# Antibody design review: the helical site on ribosome-binding factor A

A single arginine stood among the aspartates and glutamates of this largely helical site on ribosome-binding factor A from Prochlorococcus marinus. The binder was an antibody Fv, numbered sequentially along each chain. All structures and outcomes described here were computed, and none was measured.

Target: MPNNFRLAKVSSLLKKEITLILQNDLENDLIRDYFVNISKIDLSGDLQHCKIYITSTAKETVRKEIVANLNTAKSFIRNNLGKRIEMRRVPEIIFKEDIVLDKGLSVLKLLDELKNKHQDKNYEDKDANS

Starting design and first baseline: VH: QVQLQESGPGLVKPSETLSLTCTVSGFSLTDYSLHWVRQAPGKGLEWLGVIGRGGRTYYNTPFTSRLTISVDTSKNQFSLKLSSVTAADTAVYYCARWGSRDGHHWGQGTLVTVSS VL: EIVLTQSPDFQSVTPKEKVTITCRASQSVGLNLHWYQQKPDQSPKLLIKHGSVLESGIPSRFSGSGSGTDFTLTINSLEAEDAATYYCQQSFLLPRTFGQGTKLEIK

The predicted pose of the binder on its target:
Amino acid sequence: MPNNFRLAKVSSLLKKEITLILQNDLENDLIRDYFVNISKIDLSGDLQHCKIYITSTAKETVRKEIVANLNTAKSFIRNNLGKRIEMRRVPEIIFKEDIVLDKGLSVLKLLDELKNKHQDKNYEDKDANS
Amino acid sequence: QVQLQESGPGLVKPSETLSLTCTVSGFSLTDYSLHWVRQAPGKGLEWLGVIGRGGRTYYNTPFTSRLTISVDTSKNQFSLKLSSVTAADTAVYYCARWGSRDGHHWGQGTLVTVSS
Amino acid sequence: EIVLTQSPDFQSVTPKEKVTITCRASQSVGLNLHWYQQKPDQSPKLLIKHGSVLESGIPSRFSGSGSGTDFTLTINSLEAEDAATYYCQQSFLLPRTFGQGTKLEIK
């Protein structure tokens, strides 16, 4: 049975090592040009499934392409991760947008527009302004 | 504005080391991955290797024993050394900075001929 | 390594006609596929990035499509100045690789 200390420890290790792979080994133009960072890791209790949430300086449409690109590369990333860490089994990984931050910024922008006599209701849930 | 310019000797004798320098301006060398590509006369483009932002290098498989790529930030230069050259290494050599947001930038290219 | 195979190797075309060049990758590169134009004695010039994004300063007659393994460069209404060799290039993984090139001549 996993416990919270082991889960947190393994999550921290995975975040560190995946960050190094993205920075040093992947050499992907989208990752480099848009300053992609891991904001959090959500590792399942059985240590078999890992959700990796990312942020970047990109607008929404490019952010979706970055996530798709990373998920296309996940076999490469898992293989490199297996070379760097000593785990019984490397977890399956999936990359996702960290949309909580983006939604927060969109809500604040909407509230600001409403204070200024509204009129632009169509921009909610748009790309993060960098 | 971004500029890259290759320089080095145009003629190298077989078995010697080919040494080229790329002088850059308009950007910080340590902020981008920097590439070398070559093109033999009448042939296609061949990627040689890269030096990444962290200083790690990656060389194309045929060149792993002969190629060195390095950076000198004080001179705004990065360089290529290819040892034990033969006539097959005759090519135009390009340095490049590639990025999706800022476009791809190539040097003008420099012809290196390997001949006695 | 990811092999890129272009088709055709060579094409002779009449001005103002539509030209289609394909690039097939040996494995998925997602959107990390770019198109270059190279004229004699010049360095390669980026036309299309990430499969379909037109580079600044490139005429709108150039377009790109595709993702994954199959990509297409299209020149609508060919101009005489478009005579060149065209390369696809992947930026998904190291080593970087190029297609073998497509030479385009004007009749």

## CDR-H3 and the light-chain loops

With heavy-chain S100->W + light-chain R96->S, predicted affinity fell. The edits added a bulky ring to CDR-H3 and removed a charge from CDR-L3. Neither this design nor the starting one could be placed reliably on the target, so no contacts explained the drop.

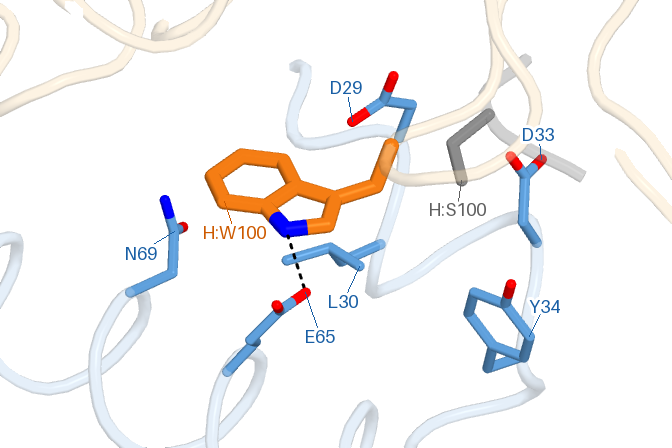
Heavy-chain S100->W near target D29, D33 and Y34, with the old side chain gray, the new one orange and target residues blue. Each close-up shows one of several predicted models, with close polar atoms joined by dashes; the text counts only contacts that most of the models share.

Heavy-chain S100->P left predicted affinity about the same and was not kept. Proline restricts a loop's backbone, but the antibody's placement remained uncertain.

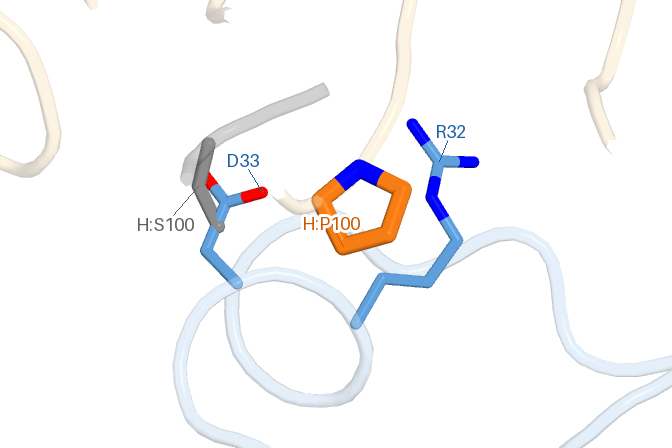
Heavy-chain S100->P near target R32 and D33, with the old binder laid onto the new pose.

Predicted affinity was lower for heavy-chain H104->L + light-chain N32->S. With the complex still poorly defined, neither the new hydrocarbon in CDR-H3 nor the shorter polar group in CDR-L1 could be singled out.

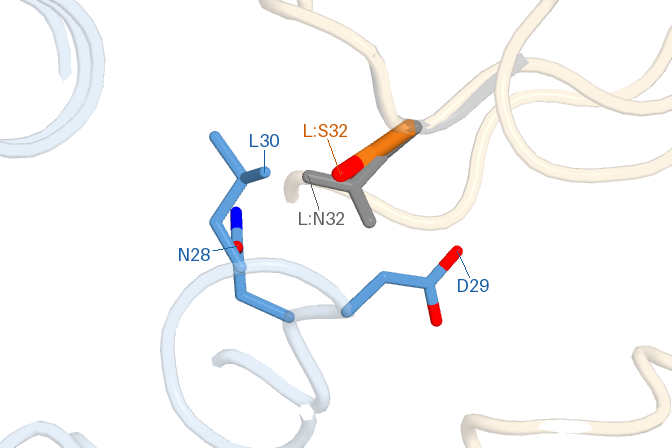
Light-chain N32->S near target N28, D29 and L30, with the old binder superimposed on the new pose.

Light-chain L31->I raised predicted affinity and became the baseline. The antibody now had a defined position, with this CDR-L1 isoleucine against target L30 and E65. Isoleucine matches leucine in size but branches closer to the backbone, so shape probably made the difference.

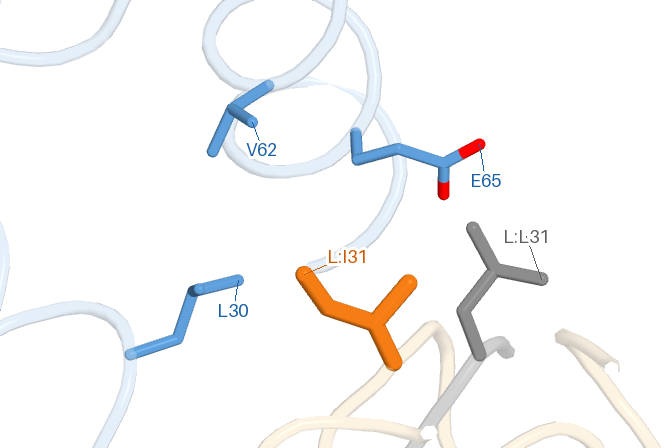
Light-chain L31->I beside target L30, V62 and E65.

Heavy-chain S100->P + R101->L lowered predicted affinity. In the baseline, the serine grazed target D33 and the arginine lay against target F35; afterwards, the complex was uncertain again. Losing hydrogen-bond donors near an acidic surface may have hurt, although the two edits were not separated on this baseline.

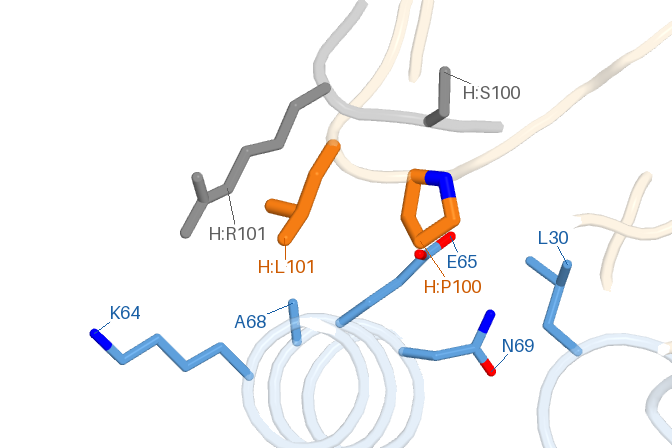
Heavy-chain S100->P + R101->L near target L30, E65 and N69, with the old binder laid onto the new pose.

## CDR-H2 and the target helix from E65 to F76

Predicted affinity rose with heavy-chain Y58->R + light-chain F92->I, and both edits entered the baseline. In CDR-H2, the tyrosine had touched and hydrogen-bonded to target D25, whereas the arginine rested on target F76. In CDR-L3, isoleucine kept the phenylalanine's contacts with target N69 and T72 but lost A73.

Heavy-chain R56 also no longer sat near target R84, possibly easing repulsion, while light-chain N32 lost a hydrogen bond to target N28. This comparison could not assign the gain to either edit.

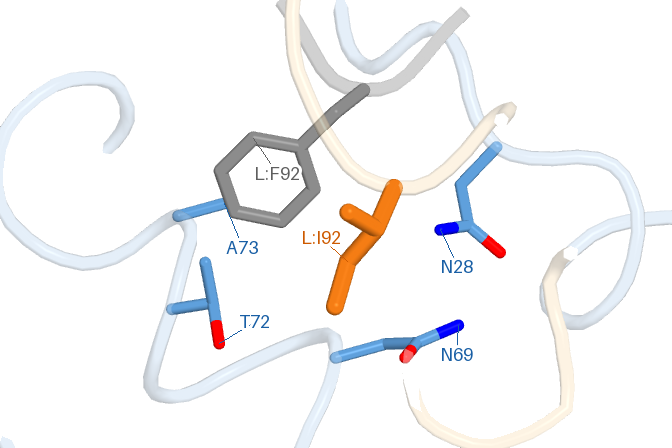
Light-chain F92->I beside target N28, N69, T72 and A73.

Light-chain G30->V gave higher predicted affinity and was carried forward. Glycine had only brushed target E65, while valine packed against both E65 and A68. The added nonpolar contact between CDR-L1 and the helix apparently outweighed the return of heavy-chain R56 to the vicinity of target R84.

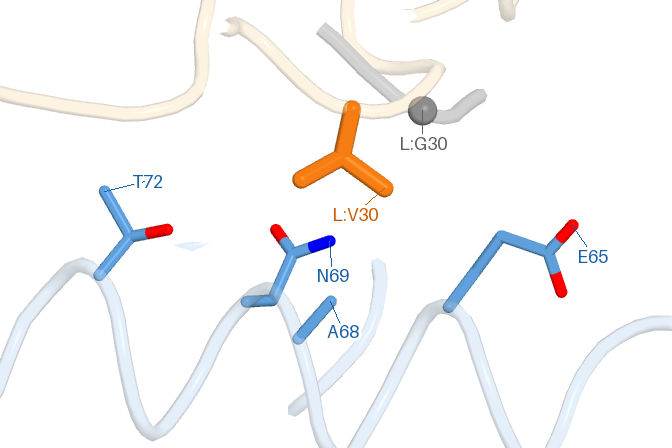
Light-chain G30->V beside target E65, A68, N69 and T72.

With light-chain I92->F, predicted affinity rose sharply, and this reversion became the baseline. The ring reached target A73 as well as N69 and T72, and the residue's backbone hydrogen-bonded to target N28. Heavy-chain R53 gained a salt bridge to target D33 and a hydrogen bond to the backbone of target R32, although some other heavy-chain contacts disappeared.

A broad ring seemed to cover this helix better than a branched side chain. That suggested heavy-chain Y58->R had driven the earlier paired gain, though it was never tested alone.

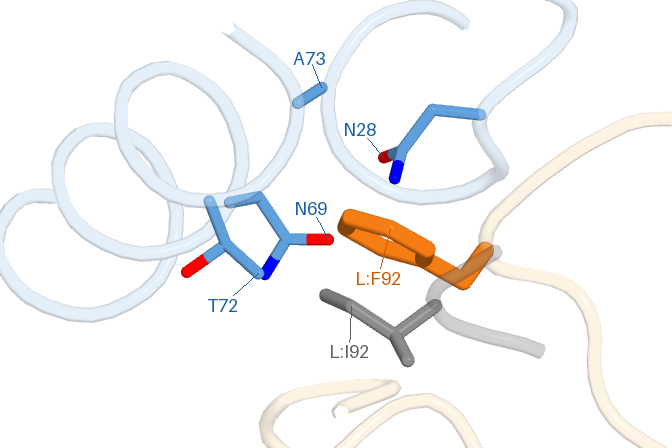
Light-chain I92->F beside target N28, N69, T72 and A73.

## CDR-L3 around target L26 and E27

Light-chain L93->I made no appreciable difference to predicted affinity, so the baseline stood. Leucine had lain against target F76; isoleucine met target L26 instead, and light-chain L94 gained a backbone-to-backbone hydrogen bond with that residue. One hydrophobic contact appeared to replace another.

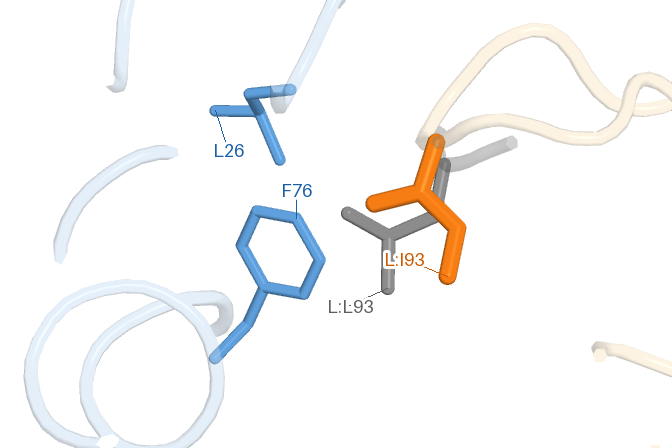
Light-chain L93->I beside target L26 and F76.

Predicted affinity held steady with light-chain R96->Y, which was not adopted. Tyrosine preserved the hydrogen bond to the backbone of target E27, added packing there, and replaced a like-charge approach to target R32 with a hydrogen bond. However, heavy-chain R53 lost its salt bridge to target D33, perhaps cancelling the local benefit.

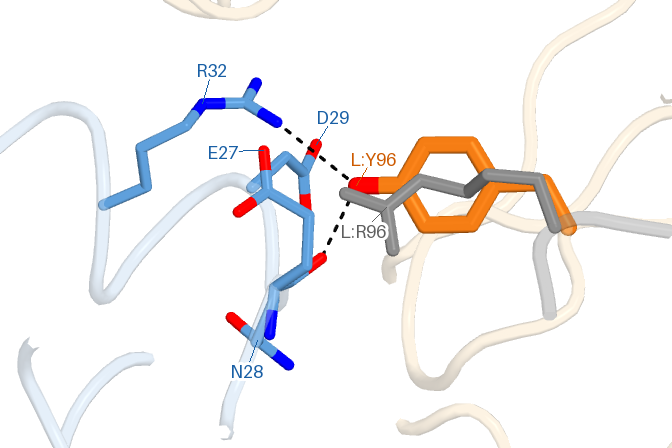
Light-chain R96->Y beside target E27, N28, D29 and R32.

Light-chain I31->S + L93->H also left predicted affinity about level, and the baseline was retained. Serine exchanged packing on target L30 and E65 for a hydrogen bond to E65, while histidine touched target L26 in addition to F76. These contacts may have offset the losses, which again included the heavy-chain R53 salt bridge.

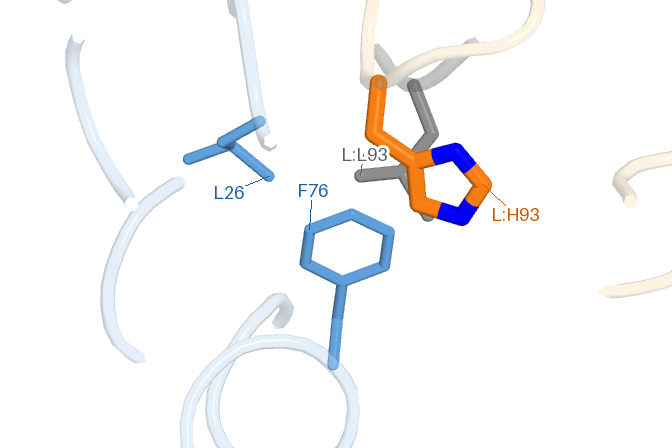
Light-chain L93->H beside target L26 and F76.

## CDR-H3 and CDR-L1 around target D29 and D33

Heavy-chain S100->N lowered predicted affinity slightly. Serine had hydrogen-bonded to the side chains of target D29 and D33 and to the D29 backbone. Asparagine gave these up, kept its packing and backbone hydrogen bond with D33, and bonded to target Y34. The heavy-chain R53 salt bridge also disappeared. The compact hydroxyl probably fitted the two aspartates better than the longer amide.

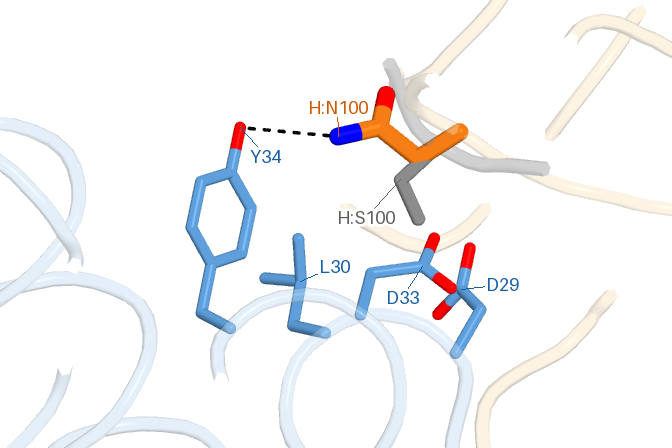
Heavy-chain S100->N beside target D29, L30, D33 and Y34.

With light-chain I31->Y, predicted affinity fell steeply. Tyrosine still touched target E65 but lost L30, and heavy-chain S100 lost its hydrogen bonds to target D29. A new salt bridge from heavy-chain R101 to target D125 did not compensate. Since serine had also given up L30 and was tolerated in a paired design, the ring's bulk was the likelier problem.

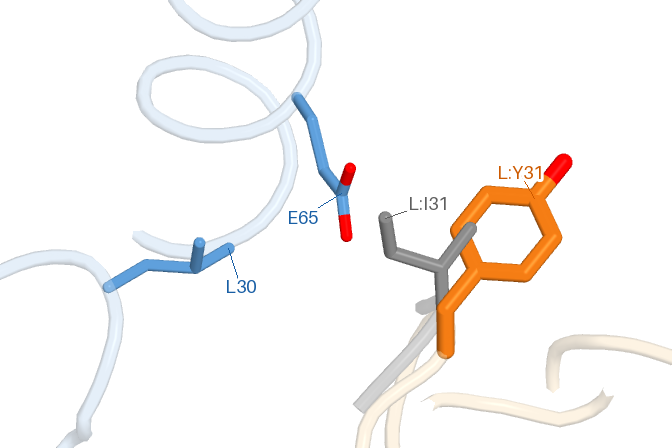
Light-chain I31->Y beside target L30 and E65.

Predicted affinity was far lower for heavy-chain R101->L + light-chain N32->S. Leucine packed against target D33 and Y34 but lacked arginine's hydrogen bond to the D33 backbone. Serine retained asparagine's hydrogen bonds to target D29 and N69. Heavy-chain R53 lost its salt bridge and its bond to the backbone of target R32. Weaker polar anchoring may have contributed, but the contacts did not fully explain so large a fall.

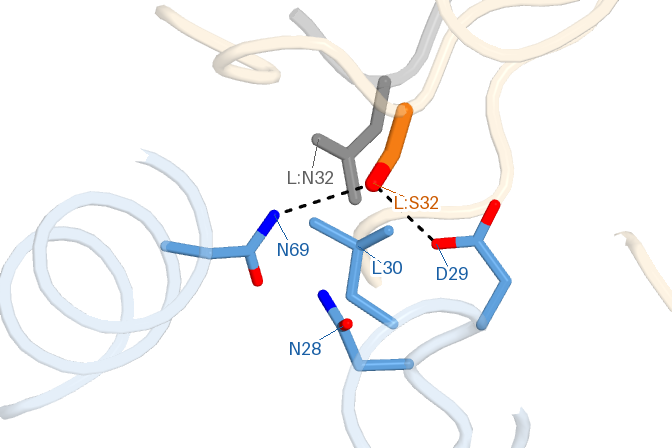
Light-chain N32->S beside target N28, D29, L30 and N69.

## The CDR-H2 arginines and aromatic residues of CDR-H3 and CDR-L3

Heavy-chain R56->K + W98->Y lowered predicted affinity. Where arginine had rested on target N24, lysine bonded to that residue's backbone and formed a salt bridge with target D25. Tyrosine, however, made no lasting contact, whereas the tryptophan's backbone had hydrogen-bonded to target R32. Heavy-chain S33 also lost its bond to target E27, and light-chain L93 left target F76. Together these losses apparently outweighed the new charge pair.

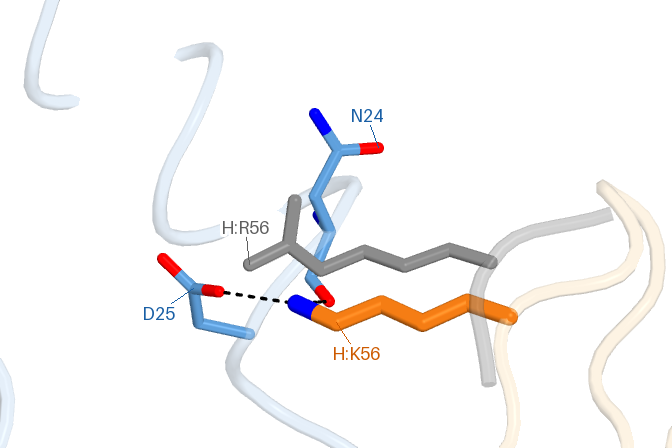
Heavy-chain R56->K beside target N24 and D25.

Predicted affinity dropped sharply with heavy-chain R53->Q + light-chain F92->N, and the antibody could no longer be positioned with confidence. The edits removed both the charge that paired with target D33 and the ring that covered target N69, T72 and A73. Either loss, or both, could have been responsible.

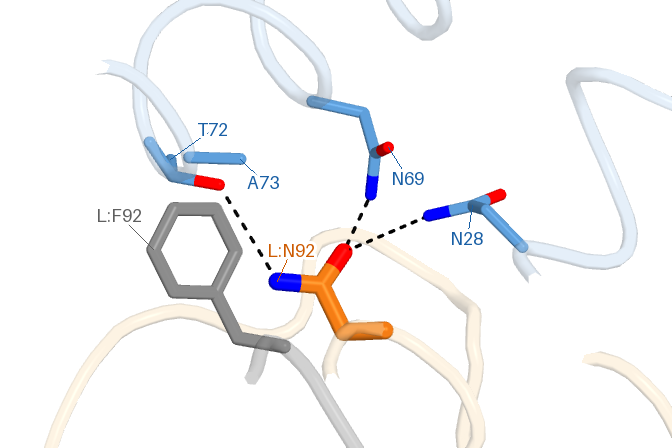
Light-chain F92->N near target N28, N69, T72 and A73.

## The whole interface

The best design was the baseline left by the light-chain I92->F reversion. It differed from the start by heavy-chain Y58->R + light-chain G30->V + light-chain L31->I, with far higher predicted affinity and a confidently modelled interface.

Final design: VH: QVQLQESGPGLVKPSETLSLTCTVSGFSLTDYSLHWVRQAPGKGLEWLGVIGRGGRTRYNTPFTSRLTISVDTSKNQFSLKLSSVTAADTAVYYCARWGSRDGHHWGQGTLVTVSS VL: EIVLTQSPDFQSVTPKEKVTITCRASQSVVINLHWYQQKPDQSPKLLIKHGSVLESGIPSRFSGSGSGTDFTLTINSLEAEDAATYYCQQSFLLPRTFGQGTKLEIK

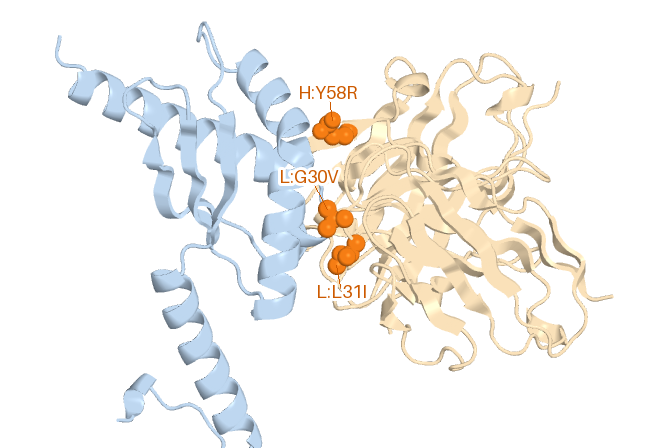
The final complex, with the target pale blue, the binder pale orange and the side chains that differ from the start as orange spheres.

Along the target helix from E65 to F76, the predictions favored closely fitting nonpolar light-chain residues: valine at 30, isoleucine at 31 and, most clearly, phenylalanine at 92. Light-chain positions 93 and 96 accepted the alternatives tried on the later baseline without benefit.

Across the acidic stretch from target D25 to D33, they favored hydrogen-bond donors and positive charge. Target D29 was held by heavy-chain S100 and light-chain N32, H50 and S91, and target D33 by heavy-chain R53, S100 and R101. Heavy-chain R58 reached the backbone of target D25. Here a single edit supported only the small serine at heavy-chain 100, and modestly; the case for the others rested on contacts or paired edits.

The predictions argued against a bulky ring at light-chain 31, giving up the ring at light-chain 92, and the paired edits that replaced heavy-chain R53, W98 or R101. They did not reward a new hydrogen bond or salt bridge that came at the expense of the established bonds around target D29, R32 and D33.